# Mutating a minibinder against bacterial DNA ligase

The target is a bacterial DNA ligase, possibly a single domain of it.

Target sequence: MFTGLPPIVINAEEIDSPFAGKTVVLTGSLSQMSRDDAKARLVELGAKVAGSVSKKTDLVIAGEAAGSKLAKAQELGIEVIDEAEMLRLLGS

Starting binder sequence: SYRDQIALFPKMRRMIERLERRAPAALARIKRRYLRANREFMRDLRAAERLRGRVSPRRLEALRDQVAERHADAADDIETALIMLARQ

Predicted starting complex, target first:
């Protein structure tokens, strides 16, 4: 028989997270982790992290001193959470 | 978007005018970061613009947005730095 087994597929089981399938934008300064670390964690949890806010944005995570991206999110009625809420959703 | 990044400093004009009086040395450091970041952004944007007339207008707009995505963190970081300085 196969050495020939079908390749082992490391299949995504569906990612079960509050970020799965969401387009997320980070803005402002984070105090508990770097922006790069936050992006990596969000991607691991199934998010697409974008640099710009648009009508396709599902969530904006606003750190300290967030500016025009936060204003755009508010204008478009996009959900906004702060770093504390992001950290709760990421798990401790 | 690229249009938002081009408009960054004009939108913040009043804040910058106050900072020139209150914290000129700290503002000068942020302006140098801005000038470097803007030079890199504009270089990439001009490279996309050279394709005008060689790709559709829709494709050209997409290429400009890709440039903006590549530089979005730098623009956001500079805006945040200005806001933090203004709050001190």

Every structure and every effect on binding described here is a computed prediction, and nothing has been measured.

## 1. Mutant D73E with D76N

Both mutations fall on the binder's third helix. Asp73 forms salt bridges with the target's Arg35 and Lys39, close to the like charge of its Asp36. Asp76 hydrogen-bonds to the target's Thr27 and Gly28 backbone, pairs with its Arg35, and rests against its Thr27 and Lys69.

The double mutant ranks far lower than the starting design, which remains the parent sequence. It cannot be placed reliably on the target, so there are no new contacts to read. Lengthening one acid and neutralizing the other may upset the pairing around Arg35, but this mutant cannot separate the two effects.

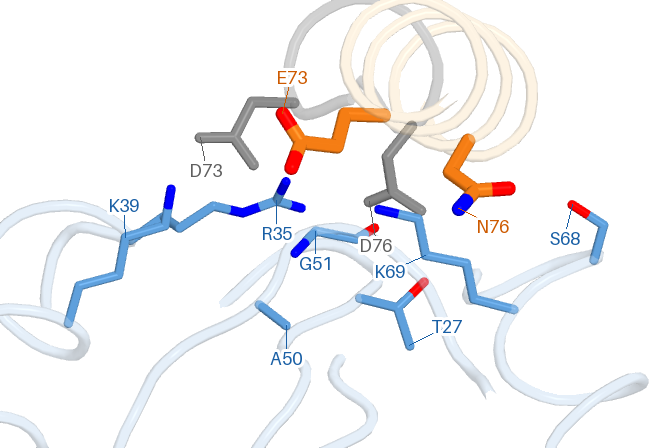
D73E and D76N laid onto the parent's pose, with old side chains in gray, new ones in orange, and target residues, including Thr27, Arg35, Lys39 and Lys69, in blue. These views use one predicted model apiece and draw its polar contacts as dashes; only those that persist from model to model count as bonds in the text.

## 2. Mutant E79Q

Further along helix 3, the binder's Glu79 lies against target Gly67 and Ser68, hydrogen-bonding to both the backbone and the side chain of the serine.

E79Q is predicted to destabilize the complex severely and is dropped. No dependable binding mode emerges. Glutamine has nearly the shape of glutamate, so the charge probably matters: a carboxylate suits the exposed backbone NH groups at the start of a helix, which is where Ser68 sits.

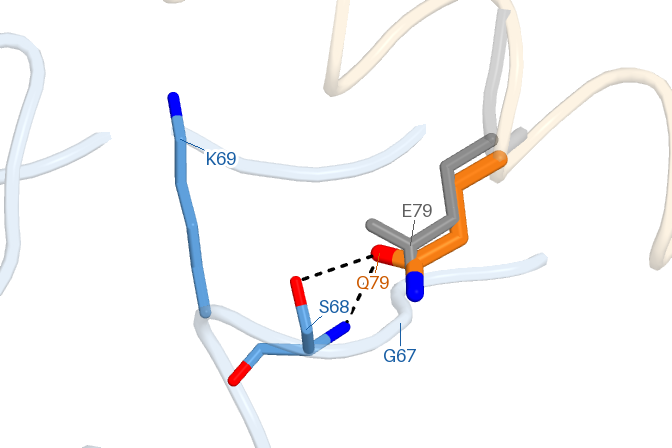
E79Q beside target Gly67, Ser68 and Lys69.

## 3. Mutant Q5E

Q5E adds a negative charge to the binder's first helix, where Gln5 has no lasting contact with the target.

The mutant scores about level with the parent sequence and is not kept. Glu5 does not engage the target either. Elsewhere, binder Glu69 loses its packing against target Gly51 and its hydrogen bond to the Ser52 backbone, apparently at little cost.

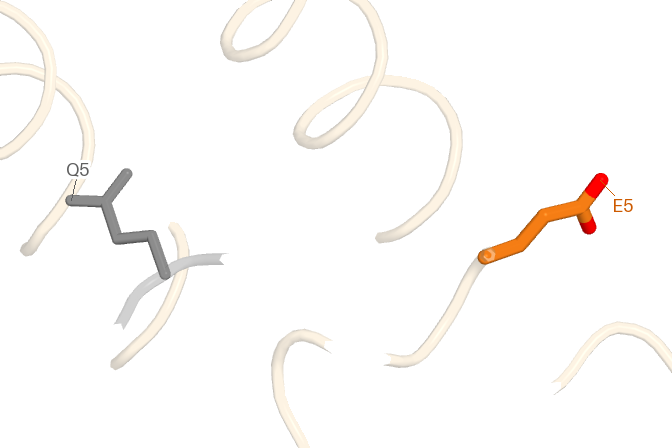
Q5E with the old binder laid onto the new pose, and no target residue near enough to draw.

## 4. Mutant D76E

This mutation adds a methylene to the binder aspartate that sits among target Thr27, Gly28, Arg35 and Lys69.

The result is a predicted loss, and Asp76 stays. Glu76 keeps the hydrogen bonds to Thr27 and the Gly28 backbone, but its salt bridge moves to Lys69, and it now only leans against Arg35. Binder Glu69 loses some of its hold on target Gly51 and Ser52, and binder Thr80 comes off target Gly28. The longer side chain seems to fit only by disturbing its neighbours along the helix.

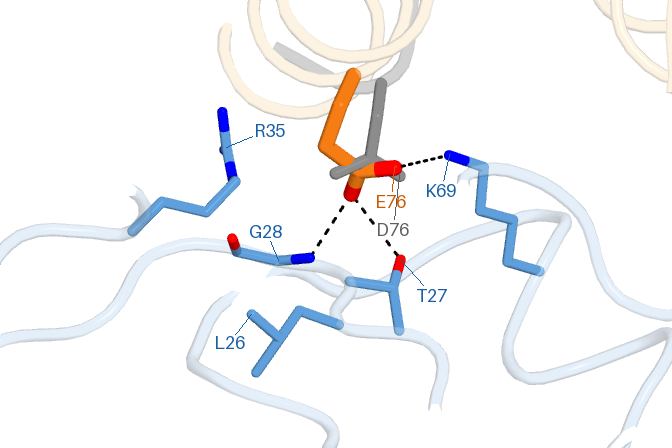
D76E among target Leu26, Thr27, Gly28, Arg35 and Lys69.

## 5. Mutant D76E with R87Y

Here the same lengthening of Asp76, next to target Thr27 and Arg35, comes with R87Y near the end of helix 3. Binder Arg87 only grazes target Glu64 and Ala65.

The pair scores far below the parent sequence, and neither mutation is retained. The binder's position on the target becomes uncertain. Since D76E alone is less damaging, the tyrosine or the missing arginine probably adds to the loss, although Arg87's faint contacts do not explain why.

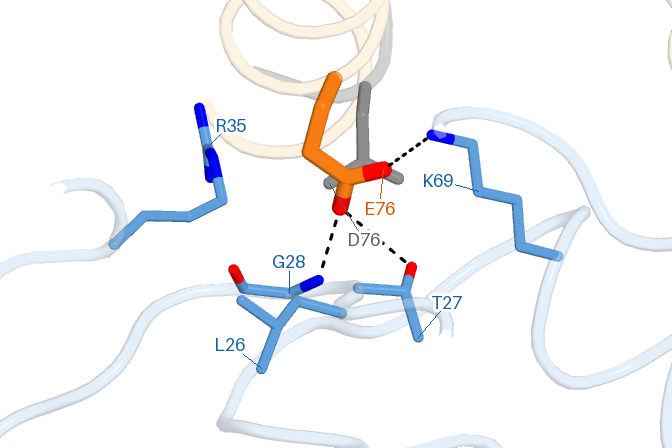
The D76E mutation of this pair, with target Leu26, Thr27, Gly28, Arg35 and Lys69.

## 6. Mutant A48V

A48V puts a branched side chain on the binder's second helix, where Ala48 makes no consistent contact with the target.

The ranking is essentially unchanged, and the parent sequence keeps its alanine. Val48 also stays out of the interface, and the contacts elsewhere are preserved, which fits a neutral result.

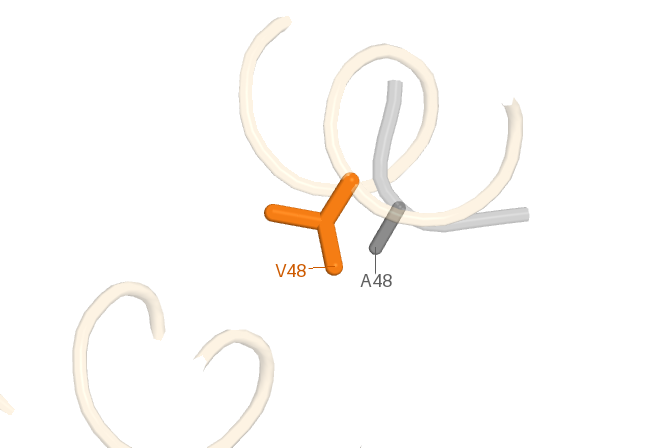
A48V, with no target residue close enough to show.

## 7. Mutant E79F

E79F places an aromatic ring where the binder's glutamate touches target Gly67 and hydrogen-bonds to Ser68.

This mutant is far inferior by the score and is discarded. It yields no trustworthy docked arrangement. Phenylalanine has neither the charge nor the hydrogen-bond acceptors of glutamate, and together with E79Q it suggests that this site needs a carboxylate.

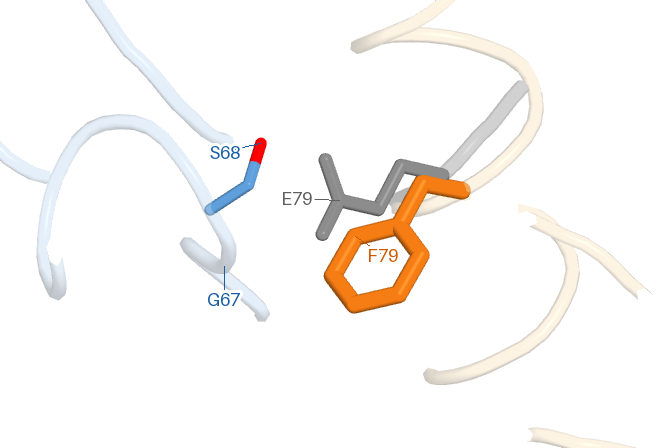
E79F next to target Gly67 and Ser68.

## 8. Mutant D76N

D76N now appears alone, replacing the binder carboxylate that links target Thr27, Gly28 and Arg35 with an amide of similar size.

The predicted loss is large, so the parent sequence stands. The complex has no well-defined geometry. This mutation is therefore enough to produce the kind of loss seen in mutant 1, leaving the effect of D73E unknown. The likely cause is that a neutral amide cannot form the salt bridge to Arg35.

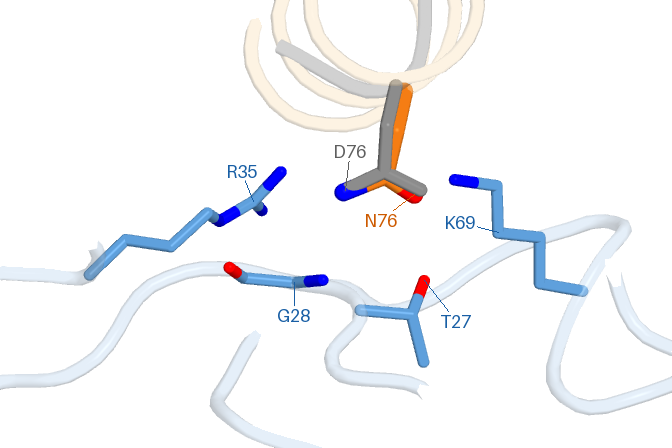
D76N laid onto the parent's pose, with target Thr27, Gly28, Arg35 and Lys69.

## 9. Mutant A72L

The binder's Ala72, on helix 3, sits against Gly51 in a target loop. A72L enlarges that side chain considerably.

The mutant ranks about even with the parent sequence and is not adopted. Leu72 still meets Gly51 but finds no new partner, while binder Glu69 gives up its packing there and its bond to the target's Ser52 backbone. There appears to be room for leucine, but no reward for the extra bulk.

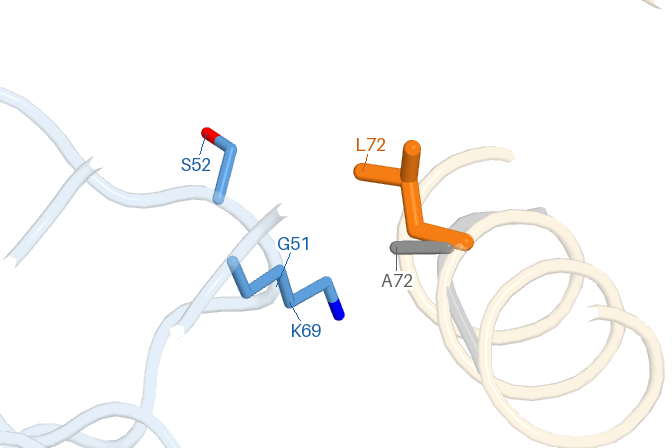
A72L near target Gly51, Ser52 and Lys69.

## 10. Mutant Y2H with P10R

Both mutations are in the binder's first helix, where neither Tyr2 nor Pro10 holds a persistent contact with the target.

The pair is predicted to stabilize the complex, and this mutant becomes the parent sequence. His2 and Arg10 make no lasting target contacts either, so the interface does not explain the gain. Removing a proline from within a helix could steady the binder's fold, but neither mutation is tested alone and the credit cannot be assigned.

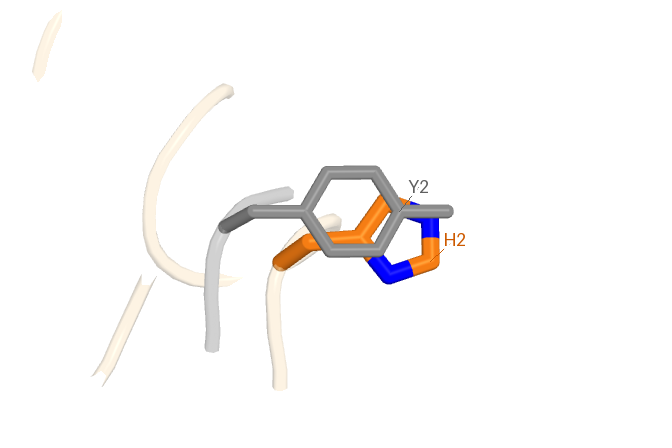
The Y2H mutation of this pair, with no target residue within drawing range.

## 11. Mutant A48V

A48V is now made in the parent sequence carrying His2 and Arg10. Binder Ala48 still lies outside the interface.

The mutant ranks far lower and is set aside. Val48 does not engage the target, and the only contact lost is the packing of binder Glu69 against target Gly51. That also disappears in mutants 3 and 9 without penalty, so it hardly accounts for this result. Compared with mutant 6, this shows that a mutation neutral in one background need not be neutral in another.

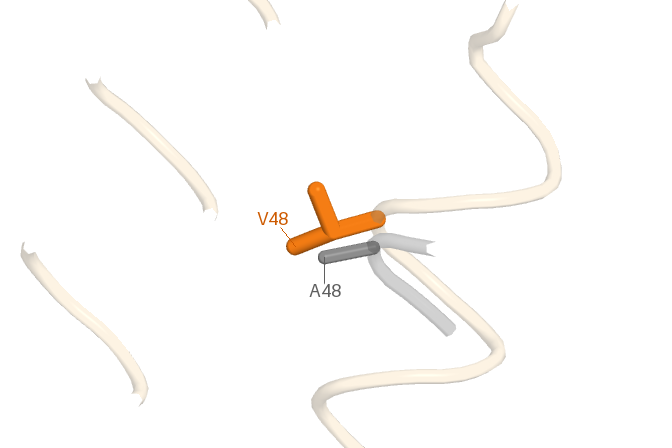
A48V with the old binder laid onto the new pose, and no target residue nearby to draw.

## 12. Mutant D76N

In the current parent sequence, binder Asp76 still hydrogen-bonds to target Thr27 and Gly28 and pairs with Arg35. D76N removes its charge.

The mutation is predicted to destabilize the complex greatly, and the aspartate is retained. Once more the binder finds no reliable placement. The changes in helix 1 evidently do not relieve the need for an acid here.

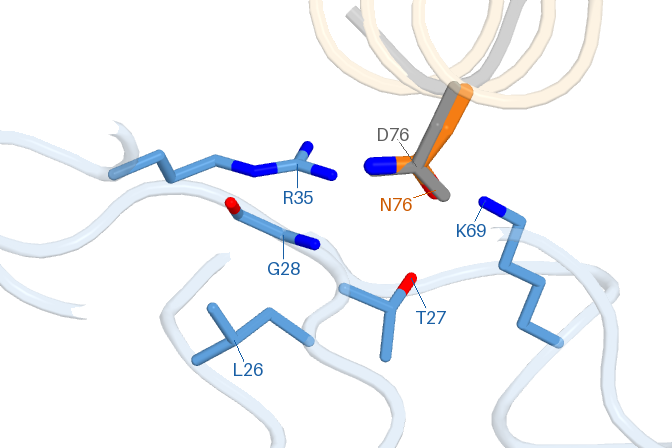
D76N laid onto the parent's pose, among target Leu26, Thr27, Gly28, Arg35 and Lys69.

## 13. Mutant A72P

A72P substitutes proline for the binder alanine that rests against target Gly51.

It scores far below the parent sequence and goes no further. No convincing bound structure is predicted. Proline lacks the backbone NH needed for helical hydrogen bonding, so it probably distorts helix 3 right beside the binder's Asp73 and a turn from Asp76. The tolerance of leucine here also points to the backbone more than to size.

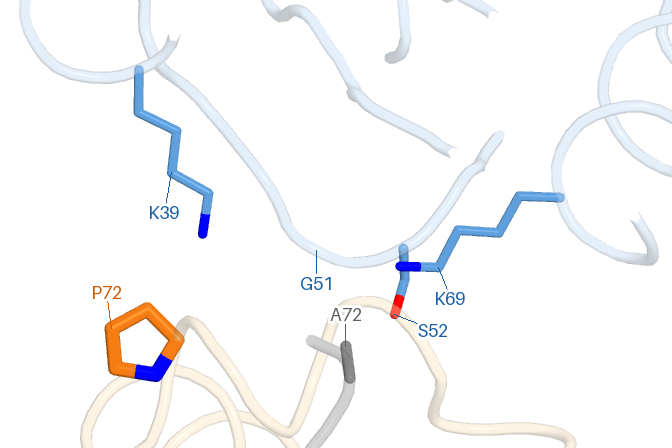
A72P laid onto the parent's pose, with target Lys39, Gly51, Ser52 and Lys69.

## 14. Mutant A23S

A23S adds a hydroxyl in a binder loop, where Ala23 has no regular contact with the target.

The mutant is superior by the score and becomes the parent sequence. Ser23 remains out of the interface, but binder Asp73 gains a salt bridge to target Lys69. Serine may favor a loop conformation that subtly adjusts the helices, though any link to the new bridge is indirect and uncertain.

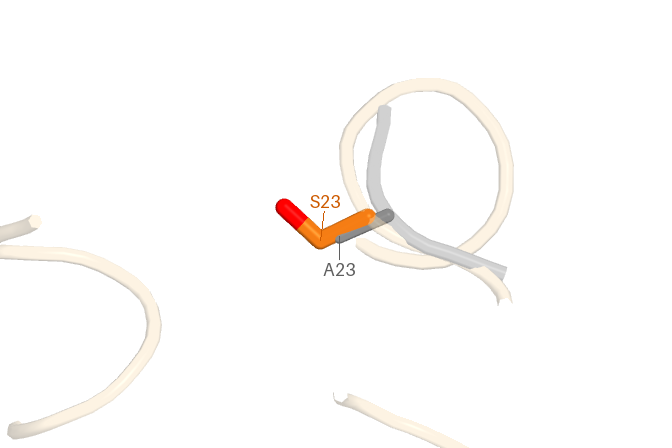
A23S, with no target residue close enough to appear.

## 15. Mutant D73T

Binder Asp73 now forms salt bridges with target Arg35, Lys39 and Lys69. D73T replaces it with a neutral, branched residue.

A large predicted loss follows, and Asp73 is kept. Thr73 only brushes target Arg35, Gly51 and Lys69. The backbone of binder Ala72 picks up a hydrogen bond to Lys69, which does not compensate. The simplest reading is that this cluster of positive side chains needs a negative partner at position 73.

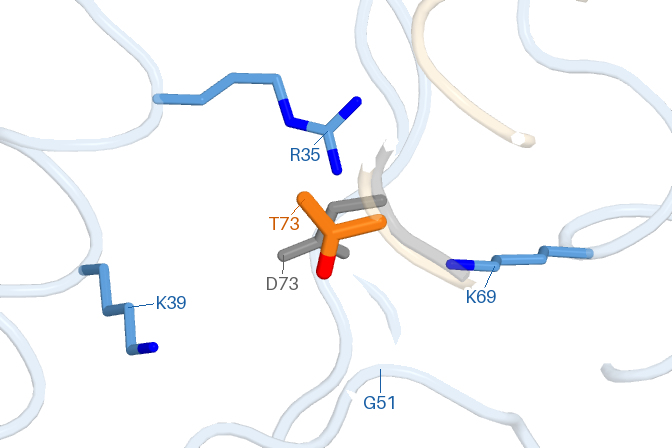
D73T facing target Arg35, Lys39, Gly51 and Lys69.

## 16. Mutant M84F

Toward the end of helix 3, binder Met84 touches target Ala65 in the current parent sequence. M84F exchanges its flexible chain for an aromatic ring.

The mutant ranks higher and is carried forward as the parent sequence. Phe84 lies against target Ser29 and Glu64 as well as Ala65, while binder Thr80 loses its contact with Ser29. The broad, rigid ring probably covers these neighbouring target loops more effectively than methionine does.

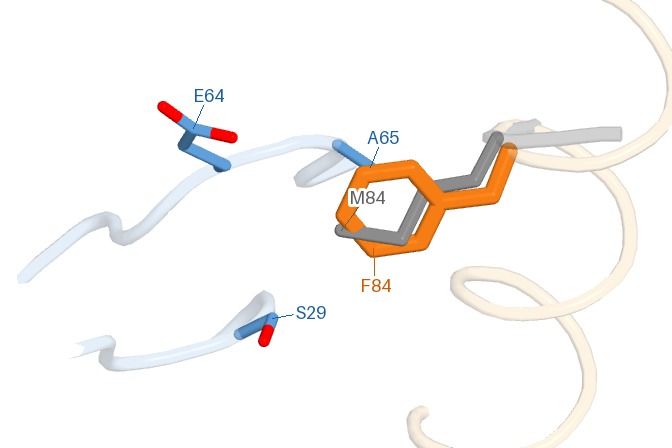
M84F against target Ser29, Glu64 and Ala65.

## 17. Mutant A72V

A72V introduces a β-branched side chain where the binder's alanine meets target Gly51.

This mutant is inferior by the score, so alanine stays. Val72 still touches Gly51, and binder Glu69 loses its packing there, as it also does in the neutral A72L mutant. Helix preference may better explain the difference, since alanine and leucine suit helices, valine less so and proline least. Leucine is tested in an earlier parent sequence, however, so the comparison is imperfect.

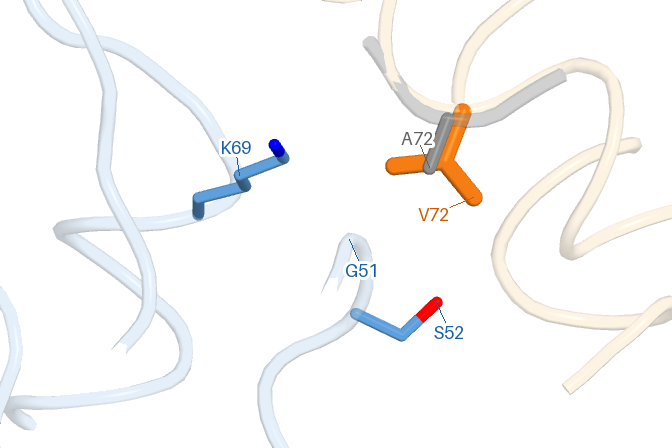
A72V beside target Gly51, Ser52 and Lys69.

## 18. Mutant D76Y

D76Y puts a large phenolic side chain in place of the binder aspartate held by target Thr27, Gly28, Arg35 and Lys69.

It ranks far below the parent sequence and is rejected. The prediction cannot settle on a bound orientation. Tyrosine removes the charge, as asparagine does, and is bulkier than glutamate, so it probably combines the drawbacks of both.

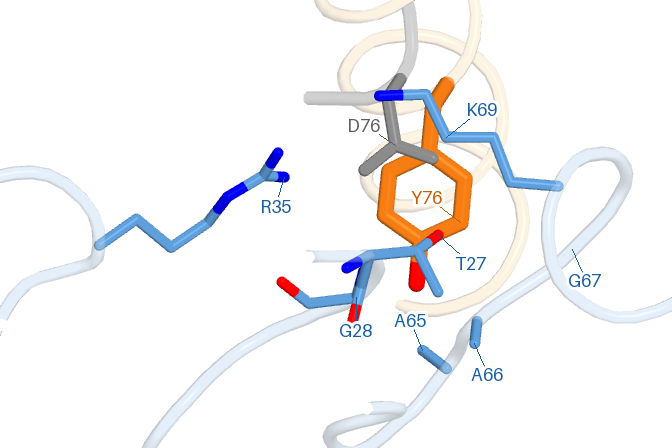
D76Y laid onto the parent's pose, with target residues including Thr27, Gly28, Arg35, Ala65 and Lys69.

## 19. Mutant E69I

Binder Glu69 lies against target Gly51 and hydrogen-bonds to the backbones of Gly51 and Ser52 and to the Ser52 side chain. E69I makes this position hydrophobic.

The mutation is predicted to destabilize the complex strongly and is not kept. Ile69 preserves the contact with Gly51 but none of the hydrogen bonds. Earlier mutants tolerate losing part of this network, so its complete removal is the likely problem, perhaps compounded by β-branching in the helix.

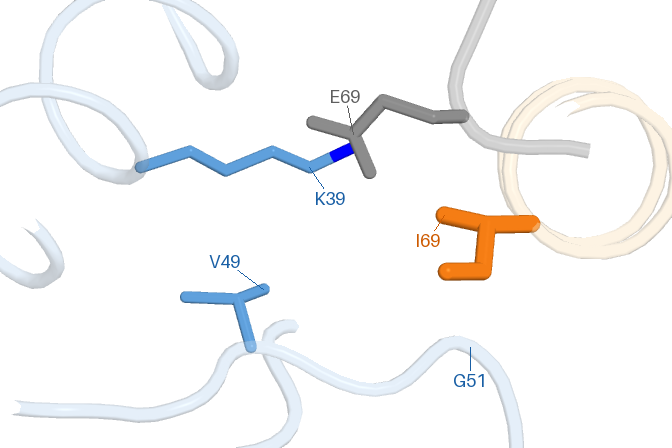
E69I with the old binder laid onto the new pose, near target Lys39, Val49 and Gly51.

## The final design

The best design is mutant 16, which carries Y2H, P10R, A23S and M84F. It ranks far higher than the starting design, and its interface is predicted with confidence.

Final binder sequence: SHRDQIALFRKMRRMIERLERRSPAALARIKRRYLRANREFMRDLRAAERLRGRVSPRRLEALRDQVAERHADAADDIETALIFLARQ

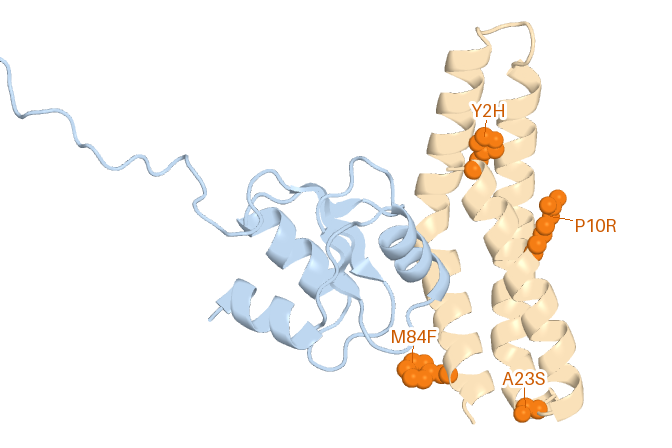
The whole final complex, with the target in pale blue, the binder in pale orange, and side chains that differ from the start as orange spheres.

## What this target wants from a binder

The predictions favor a helix that presents a row of acids to the target's basic side chains and exposed backbone. Binder position 76 is best served by aspartate, whose charge and short reach appear to suit target Thr27, Gly28 and Arg35. Binder Asp73 pairs with target Arg35, Lys39 and Lys69. On either side, glutamates supply hydrogen bonds, from binder position 69 to target Gly51 and Ser52, and from position 79 to target Ser68.

For packing, the predictions favor alanine at binder position 72, with leucine tolerated, and phenylalanine at 84, over target Ser29, Glu64 and Ala65. Binder Thr80, Ile83 and Arg87 also gather around Ala65, while binder Asp77, Asp4 and Lys11 reach target Arg35, Lys72 and Ser68, respectively. None of these supporting residues is mutated alone, so their importance is uncertain.

The changes to avoid are neutral replacements for the acids at 69, 73, 76 and 79, a longer side chain at 76, and proline or valine at 72. Positions away from the interface can move the predicted binding in either direction, so a mutation there is best judged in the sequence that will actually carry it.